# Nanobody variants against a Nitrososphaerota phosphoesterase

Target, a phosphoesterase from Nitrososphaerota (possibly one domain of it): MKIGIISDTHDDIENVQEAIQIFNKNKVDYVIHAGDYVFPGIIKEFKNLNAKLIGVLGNNDGEKDGILKSFIEIDGEFKGDLGEIEIDGIKFGIYHGTNSRIKEIICRSQKYDILICGHTHKKEPQNSGTIKNNKETVILNPGSAHRKSVSISRSFEDTGQIILINTENKTYEFAYLSK

Starting binder, a 126-residue nanobody (VHH): DVQLVESGGGLVQAGGSLRLSCAASGFTFSANVMYWGRQAPGKGREWVSGISKAGDVKAYASSVKGRFTISRDNAKNTLYLQMNNLKPEDTALYYCVKRGTPTVSGSGGPRAYDYWGQGTQVTVSS

The two are predicted to dock like this:
């Protein structure tokens, strides 16, 4: 199966539309959103996603009732603050990362093969790679999908990013949004 | 085995009230977002309401907002729908719904099957 990972979309409709085009072109089966939609209207853009959207809340998601409503209306799956899902025998945890202590506890529990995070707006890890079969939880953070006006890392690569996961060969690859 | 058993339906006059209950078993109720759906005669099923795991986030279809209230009791593994100011167009079979999760490789993914109860009939006369 192919899985798209997106996070911290905020109100960047153009980058979300581009991400959806990339996910659809790659024929992903699922898209996991690690939170920070900010307003419910951004979720409605995902009606054009061919895959199923699965999501958790982030720290800037104040309109929670509207977010839940928008997920239901696009036939997406709202997981609240912590999501759990198993795809092709791979156990996924989904946590925005708002509380770094909680993120650490979840990771150390080794309950998941992959922990999908957001919040920091920084890629984790820095490069594409493979998921090792050694029972250690791998943290995958796509960074921000929204375009930043100010670089946190002083990097000129702040155009927005997503992750594509292939469960058959256990790989993950970063893809960059509009430059 | 996921089990969802709805009750509390019946015949009521327009403007009346009913409270639906759903007894849940076979899964960790408090770890699941829960929903109400309905199917009116001759129509497809539609969503009615959803509620977060802790019960602090709630959503309603526009047609029922302000009249219906979803709630849950995680200690009793029970989902509720309080329906006030009922209208003839609310006549439907009402279902308790749990979203499915993948269980095995090749199961068709995280949405593979939603679990719907048997339903409880609500009939609103004018």
């Amino acid at each position: 199966m192919k899985i798209g990972i997106i996070s911290d979309t905020h109100d960047d409709i153009e980058n979300v539309q581009e991400a959806i085009q990339i996910f659809n072109k790659n024929k992903v089966d699922y898209v996991i959103h690690a939170g920070d939609y900010v307003f419910p209207g951004i979720i409605k853009e995902f009606k054009n996603l061919n895959a199923k959207l699965i999501g958790v809340l982030g720290n800037n998601d104040g309109e929670k009732d509207g977010i839940l409503k928008s997920f239901i209306e696009i036939d997406g799956e709202f997981k609240g603050d912590l999501g759990e899902i198993e795809i092709d025998g791979i156990k996924f945890g989904i946590y925005h990362g708002t509380n770094s202590r909680i993120k650490e506890i979840i990771c150390r529990s080794q309950k998941y093969d992959i922990l999908i995070c957001g919040h920091t707006h920084k890629k984790e890890p820095q490069n594409s790679g493979t998921i090792k079969n050694n029972k250690e939880t791998v943290i995958l953070n796509p960074g921000s999908a929204h375009r930043k006006s100010v670089s946190i890392s002083r990097s000129f690569e702040d155009t927005g990013q997503i992750i594509l996961i292939n469960t058959e060969n256990k790989t993950y690859e970063f893809a960059y949004l509009s430059k | 085995d996921v089990q969802l058993v709805e009750s509390g339906g019946g015949l009521v006059q327009a403007g009346g009230s009913l409270r639906l209950s759903c007894a849940a078993s076979g899964f960790t109720f408090s770890a699941n977002v829960m929903y109400w759906g309905r199917q009116a005669p001759g129509k497809g099923r539609e969503w009615v309401s959803g509620i977060s795991k802790a019960g602090d986030v709630k959503a309603y279809a526009s047609s029922v907002k302000g009249r219906f209230t979803i709630s849950r009791d995680n200690a009793k593994n029970t989902l509720y729908l309080q329906m006030n100011n009922l209208k003839p167009e609310d006549t439907a079979l009402y279902y308790c719904v749990k979203r499915g999760t993948p269980t095995v490789s090749g199961s068709g993914g995280p949405r593979a099957y939603d679990y719907w109860g048997q339903g409880t009939q609500v009939t609103v006369s004018s």

The site combines a helical face of the target (K64, D65, L68, K69, I72, E73), a loop running through D75, E77, F78, K79 and L82, and strand residues including Y30, I85 and E86. The binder's CDR2 and nearby framework cover the helix, CDR1 touches target I72 and F78, and CDR3 reaches the loop and strands. Numbering is sequential along each chain, with no antibody scheme.

All structures and binding effects here come from computation rather than measurement. Each variant is built on the baseline, the best design so far, and every replacement is in the binder.

## 1. R99→K and T103→I

In our computational screen, R99→K with T103→I is predicted to strengthen binding. Both positions are in CDR3. K99 keeps the arginine's salt bridge to target D75 but gives up its packing on E77. T103 grazes target E86, whereas I103 has no steady contact. These contacts do not explain the gain. The variant becomes the baseline.

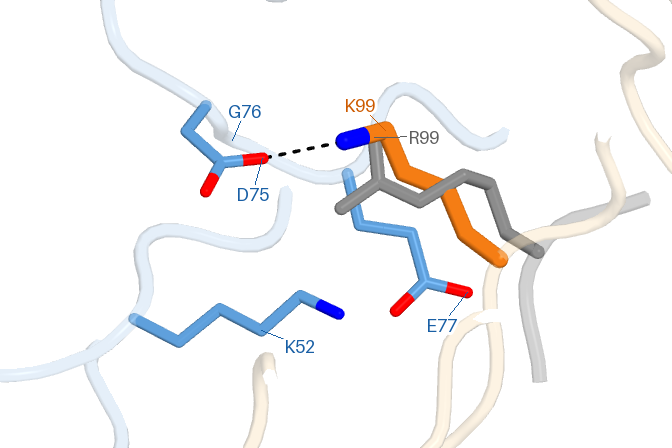
R99→K beside target K52, D75 and E77, with the old side chain gray, the new one orange and target residues blue. Each close-up shows one of several predicted models, with close polar atoms joined by dashes; some don't hold up in repeat predictions, and the text doesn't count them.

## 2. Y35→W, V57→G and G100→R

Compared with the baseline, Y35→W, V57→G and G100→R produce much looser predicted binding. The variant has no reliable pose. In the baseline, Y35 packs on target I72, V57 lies against K64, D65 and L68, and G100 brushes E77. Glycine removes a side chain from the helix while the other replacements add bulk, and any of them could be responsible.

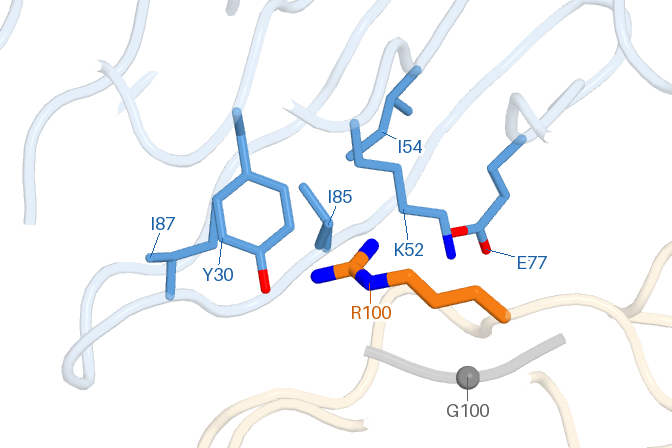
G100→R overlaid on the baseline pose, near target Y30, K52, E77 and I85.

## 3. V33→F and T101→D

With V33→F and T101→D, binding is expected to fall far below the baseline. V33 in CDR1 packs on target F78, while T101 in CDR3 has no steady partner. The variant cannot be placed with confidence, so the effects of the larger ring and the added charge remain unresolved.

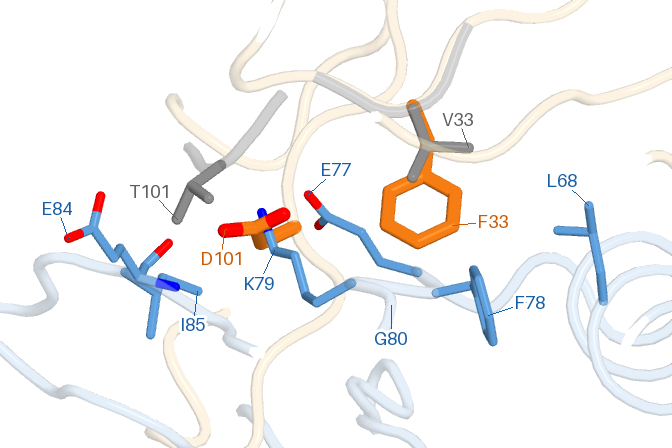
V33→F and T101→D overlaid on the baseline pose, with target L68, E77, F78 and I85.

## 4. K58→Y, G106→H and R111→Y

The screen predicts that K58→Y, G106→H and R111→Y greatly weaken binding. No dependable pose emerges. Binder K58 hydrogen-bonds to target D65 through its backbone, which tyrosine could in principle also do. G106 and R111 have no steady contacts in this baseline, so lost side-chain contacts offer no explanation.

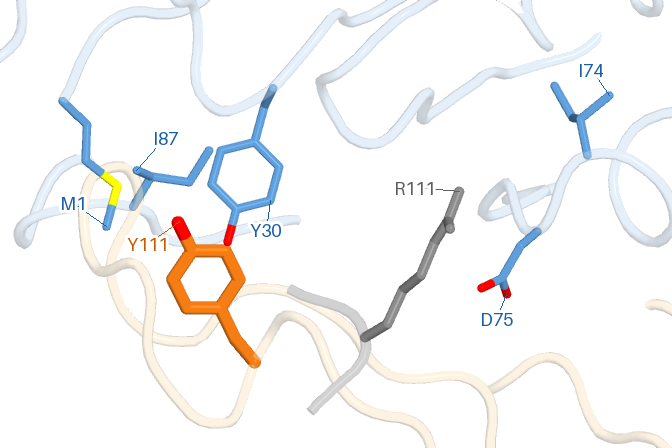
R111→Y overlaid on the baseline pose, near target M1, Y30 and D75.

## 5. V33→I, Y35→D and R111→S

V33→I, Y35→D and R111→S give far looser modelled binding than the baseline. The pose is again uncertain. Isoleucine is a modest enlargement next to target F78, and R111 has no steady contact to lose. Aspartate at 35 is a plausible culprit, since it swaps the ring on target I72 for a short, charged group, but it is not tested alone.

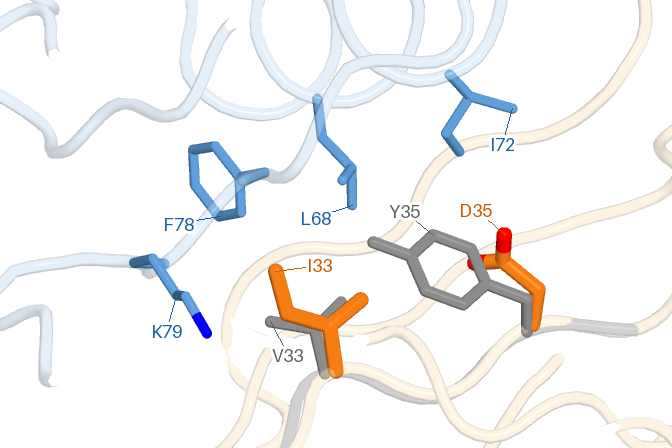
V33→I and Y35→D overlaid on the baseline pose, with target L68, I72 and F78.

## 6. A112→N and Y113→P

Once A112→N and Y113→P are introduced, binding is expected to stay about level with the baseline. Neither CDR3 position holds a steady target contact before or after, which fits the neutral result. The replacements are not kept.

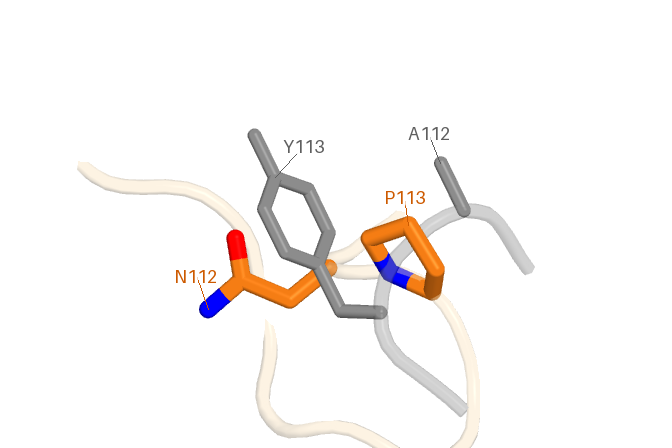
A112→N and Y113→P, with the old binder overlaid on the new pose and no target residue close enough to draw.

## 7. A59→L and S105→V

In the screen, A59→L with S105→V is predicted to weaken binding sharply. No trustworthy pose is found. Binder A59 sits against target L68 and K69, and S105 rests on M1. Leucine may be too large for the space against the helix, although the valine could also contribute.

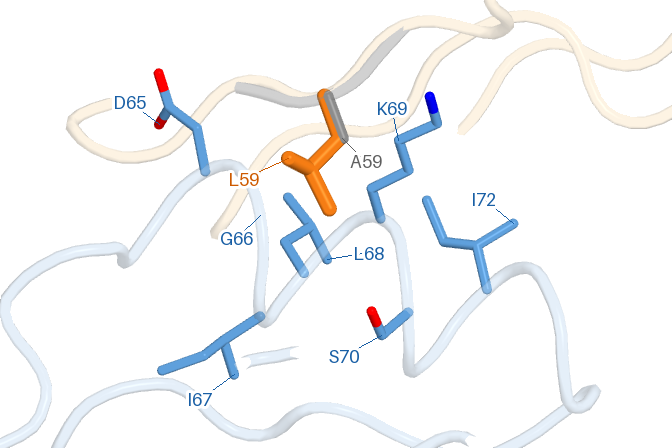
A59→L overlaid on the baseline pose, with target D65, L68, K69 and I72.

## 8. K99→S and P102→F

Against the baseline, K99→S and P102→F produce much looser predicted binding. The variant lacks a settled pose. Serine cannot reproduce the lysine's salt bridge to target D75, and phenylalanine puts a large ring where proline packs on target Y30. Either change might unseat CDR3.

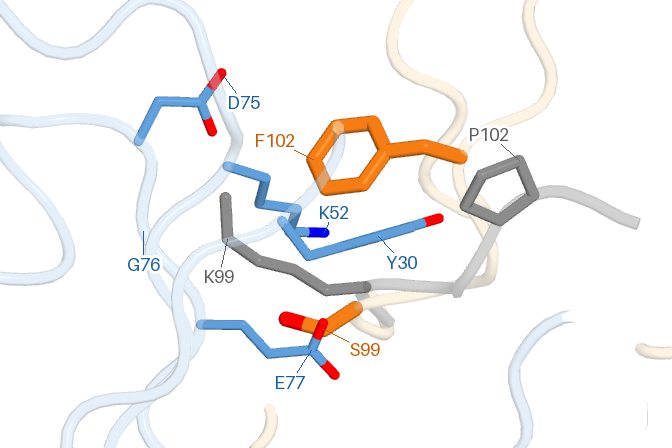
K99→S and P102→F overlaid on the baseline pose, with target Y30, K52, D75 and E77.

## 9. K53→R and G106→H

With K53→R and G106→H, binding is expected to decrease. In CDR2, R53 preserves the lysine's hydrogen bonding to the backbone of target K79 and L82 but loses its packing on K79. Position 106 has no steady contact either way. The lost packing may matter, or CDR3 may miss glycine's flexibility.

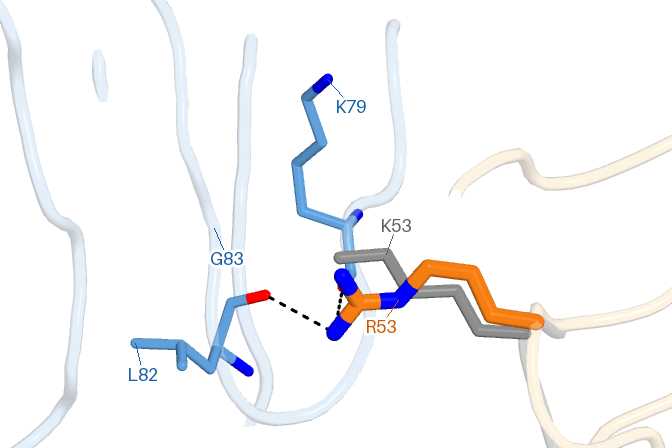
K53→R beside target K79, L82 and G83.

## 10. V57→L, S105→Y and D114→E

V57→L, S105→Y and D114→E are predicted to weaken binding. Binder L57 keeps target K64 and reaches F78 but leaves D65 and L68. Y105 gives up serine's packing on target M1 and only skims D88 and G89. E114, like the aspartate, puts negative charge near target D75. Binder S62 also loses its hydrogen bond to target K69. A thinner hold on L68 and M1 may account for the decline.

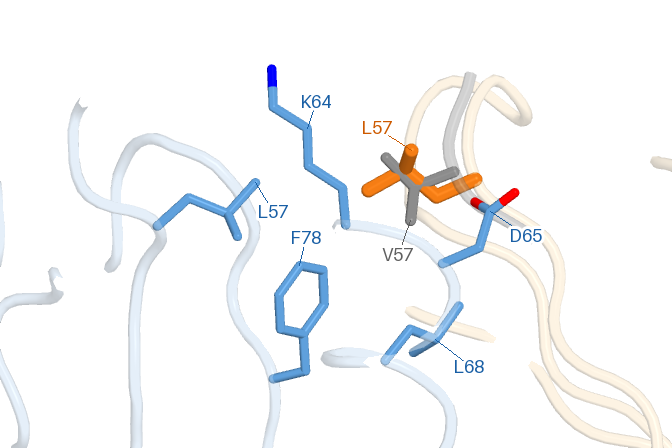
V57→L among target K64, D65, L68 and F78.

## 11. Y35→R, G50→A and D114→E

Relative to the baseline, Y35→R, G50→A and D114→E yield far looser computed binding. R35 still packs on target I72, A50 firms up glycine's light touch on L68 and I72, and E114 remains near the like-charged D75. Binder V104 gains packing on target M1 and Y30, while W47 loses E73. The contacts hardly explain so large a drop, though a charge against hydrophobic I72 could be costly.

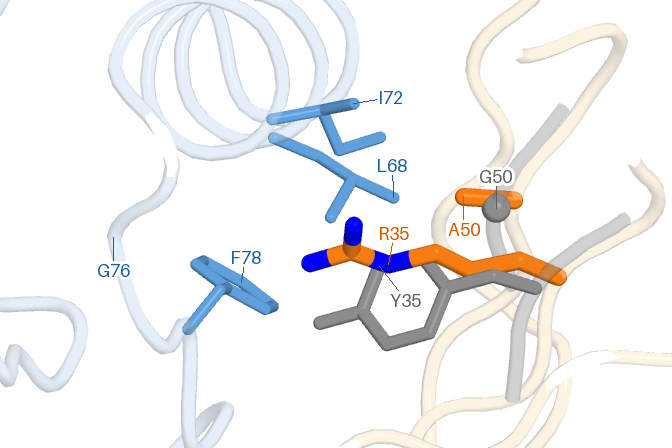
G50→A and Y35→R beside target L68, I72 and F78.

## 12. V57→M, P102→I and G109→P

Once V57→M, P102→I and G109→P are made, binding is expected to increase. M57 drops target D65 but spans K64, L68 and F78, a hydrophobic patch and lysine stem that should suit its flexible chain. I102 leaves target Y30 and grazes E86. Position 109 has no steady contact before or after.

Elsewhere, binder T101 pairs backbone to backbone with target E86, and the A112 backbone bonds to Y30. Binder D114 no longer sits close to target D75, and S62 loses its bond to K69. A better-seated CDR3 may contribute, but no replacement is isolated. All three enter the baseline.

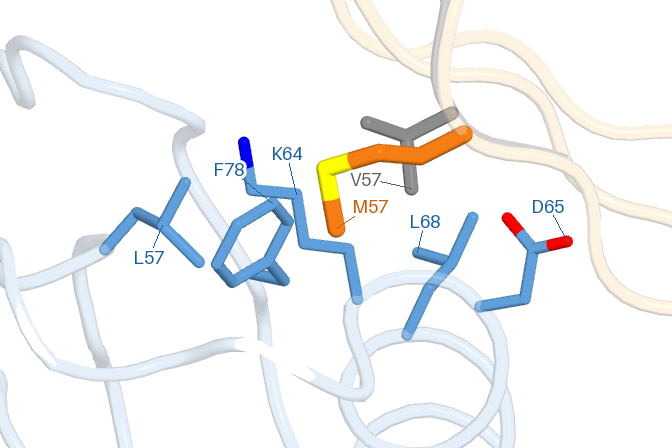
V57→M among target K64, D65, L68 and F78.

## 13. V33→F, K53→P and A112→N

Our screen predicts that V33→F, K53→P and A112→N leave binding about unchanged. F33 packs on target L68, F78, K79 and G80, where valine now makes only glancing contact. P53 loses the hydrogen bonds to the target's K79 and L82 backbone, and N112 loses the bond to Y30.

Binder S62 regains target K69 and I102 packs on Y30 and I54, while T101 loses E86 and I103 loses M1 and Y30. Gains and losses appear to cancel, and the baseline stands.

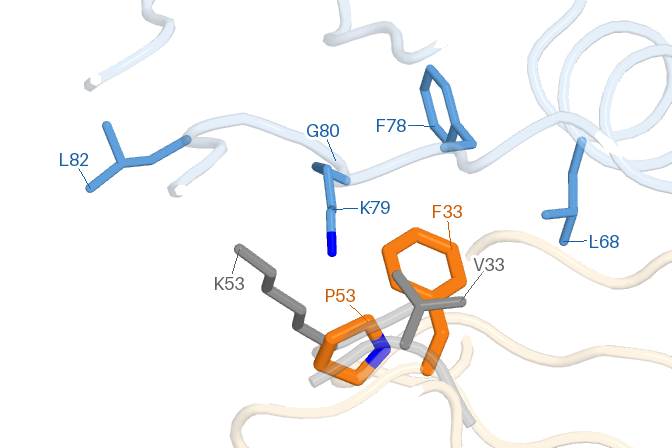
V33→F and K53→P with target L68, F78, K79, G80 and L82.

## 14. T101→S, I103→T and P110→A

T101→S, I103→T and P110→A produce looser predicted binding than the baseline. In that baseline, I103 packs on target M1, Y30, I85 and I87 and pairs with the backbone of E86 and D88. T103 only packs on E86. S101 loses its backbone bond to target E86, and A110 loses proline's packing on M1 and D29 and its bond to Y30.

Binder I102 picks up target I85 and E86, but S105 loses D88, A112 loses Y30, and D114 returns near D75. Smaller side chains probably cover this largely hydrophobic surface less well.

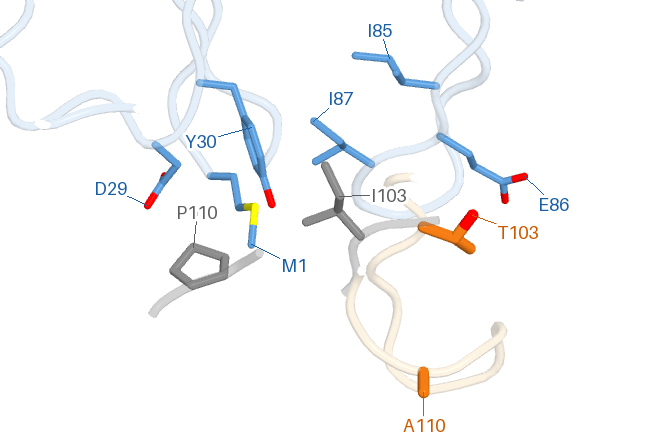
I103→T and P110→A with target M1, D29, Y30, I85 and I87.

## 15. A112→N and Y113→P

With A112→N and Y113→P on the present baseline, binding is expected to decrease. The pair was neutral in variant 6, but A112 now has a backbone bond to target Y30, which N112 lacks. Position 113 still has no steady contact.

Binder K99 loses target E77, T101 loses E86 and I103 loses M1, while S62 gains K69 and I102 gains Y30 and I54. Variant 13 shares most of these changes without a net cost, so they explain the decline only partly at best.

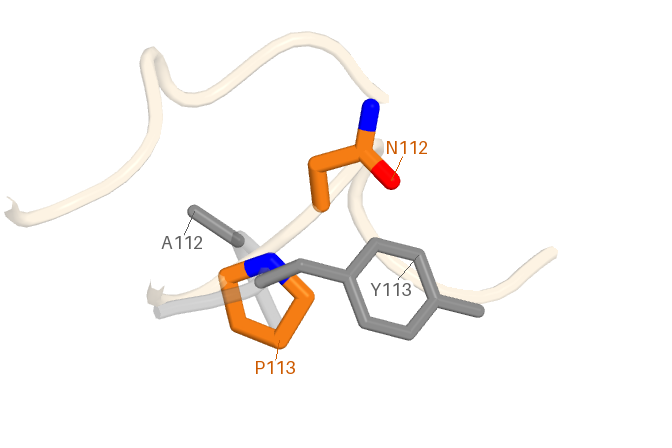
A112→N and Y113→P, with the old binder overlaid on the new pose and no target residue within drawing range.

## 16. V33→H, I51→L and S105→T

In the screen, V33→H, I51→L and S105→T are predicted to weaken binding severely. H33 packs only on target F78, and L51 brushes L68 as isoleucine does. T105 merely grazes target D88, losing serine's side-chain and backbone hydrogen bonds. Binder K53 also releases the target's K79 and L82 backbone, and K99 leaves E77. The polar histidine may offer too little packing to offset these losses.

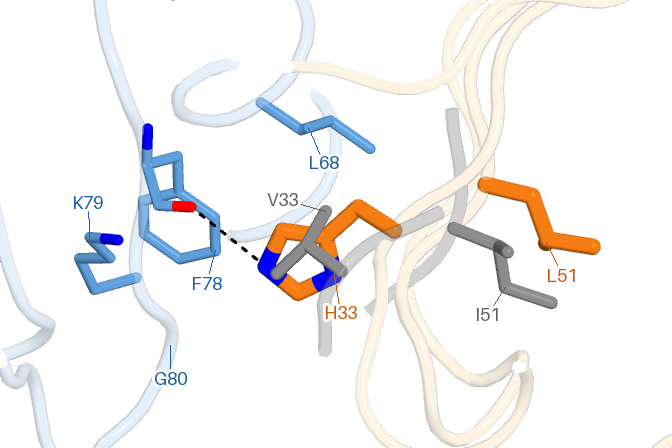
V33→H and I51→L near target L68, F78, K79 and G80.

## 17. V33→F and G100→K

Compared with the baseline, V33→F and G100→K give roughly equivalent predicted binding. F33 again covers target L68, F78, K79 and G80. G100 brushes target E77 and K79, while K100 only brushes E77, with no salt bridge. Binder S62 gains target K69 and I102 gains Y30 and I54, but K53 loses L82, M57 loses L68 and T101 loses E86. The exchange seems even, and the variant is not kept.

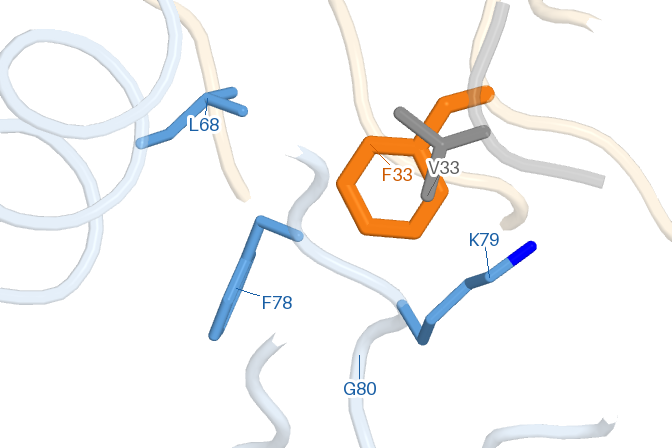
V33→F against target L68, F78, K79 and G80.

## 18. V33→F and T101→D

Once V33→F and T101→D are applied to the present baseline, binding is expected to increase. F33 turns valine's light touch into packing on target L68, F78, K79 and G80. D101 loses the backbone bond to target E86 and has no steady contact. Binder S62 gains target K69 and I102 gains Y30 and I54, while K53 loses L82, M57 loses L68 and I103 loses M1.

These contacts closely resemble those of variant 17, so they do not explain the advantage. The same pair fared very poorly in variant 3, which suggests that it depends on the intervening replacements at 57, 102 or 109. Both replacements are kept.

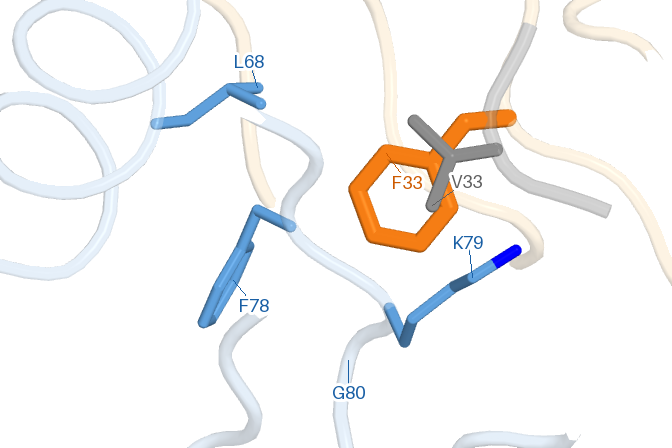
V33→F beside target L68, F78, K79 and G80.

## The resulting design

Variant 18 is the best overall, with a confidently modelled interface and far stronger predicted binding than the start. It carries V33→F, V57→M, R99→K, T101→D, P102→I, T103→I and G109→P.

Final binder: DVQLVESGGGLVQAGGSLRLSCAASGFTFSANFMYWGRQAPGKGREWVSGISKAGDMKAYASSVKGRFTISRDNAKNTLYLQMNNLKPEDTALYYCVKKGDIIVSGSGPPRAYDYWGQGTQVTVSS

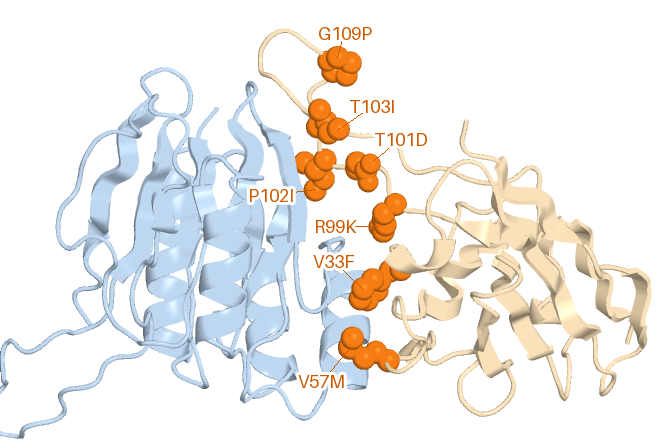
The whole final complex, with the target pale blue, the binder pale orange and side chains that differ from the start as orange spheres.

## What this target wants

On the helix and neighboring loop, the predictions favor hydrophobic and aromatic cover. Binder Y35 and W47 pack on target I72, a small A59 fits against L68 and K69, and M57 reaches K64 and F78. F33 covers target L68 and F78 through G80, though its benefit depends on the surrounding sequence. Hydrogen bonds from the binder's K58 backbone to target D65, and from S62 to K69, complete this face.

Along the strands, they favor a CDR3 with aliphatic side chains and an available backbone. Binder I102 packs on target Y30, I54 and I85, I103 on E86, and V104 on M1, Y30 and I87. The backbones of I102 and V104 pair with the target around E86 and D88, supported by backbone bonds from G106 to target D88 and P110 to Y30. Binder K99 ends up packing on target E77 near the like-charged K52, so its earlier salt bridge to D75 appears dispensable.

The predictions disfavor variants that replace binder Y35 or S105, enlarge A59, put glycine at 57 or histidine at 33, or shrink I103 and P110. Each was tested alongside other replacements, so these are cautions about combinations, and a combination's predicted effect can reverse when the baseline changes.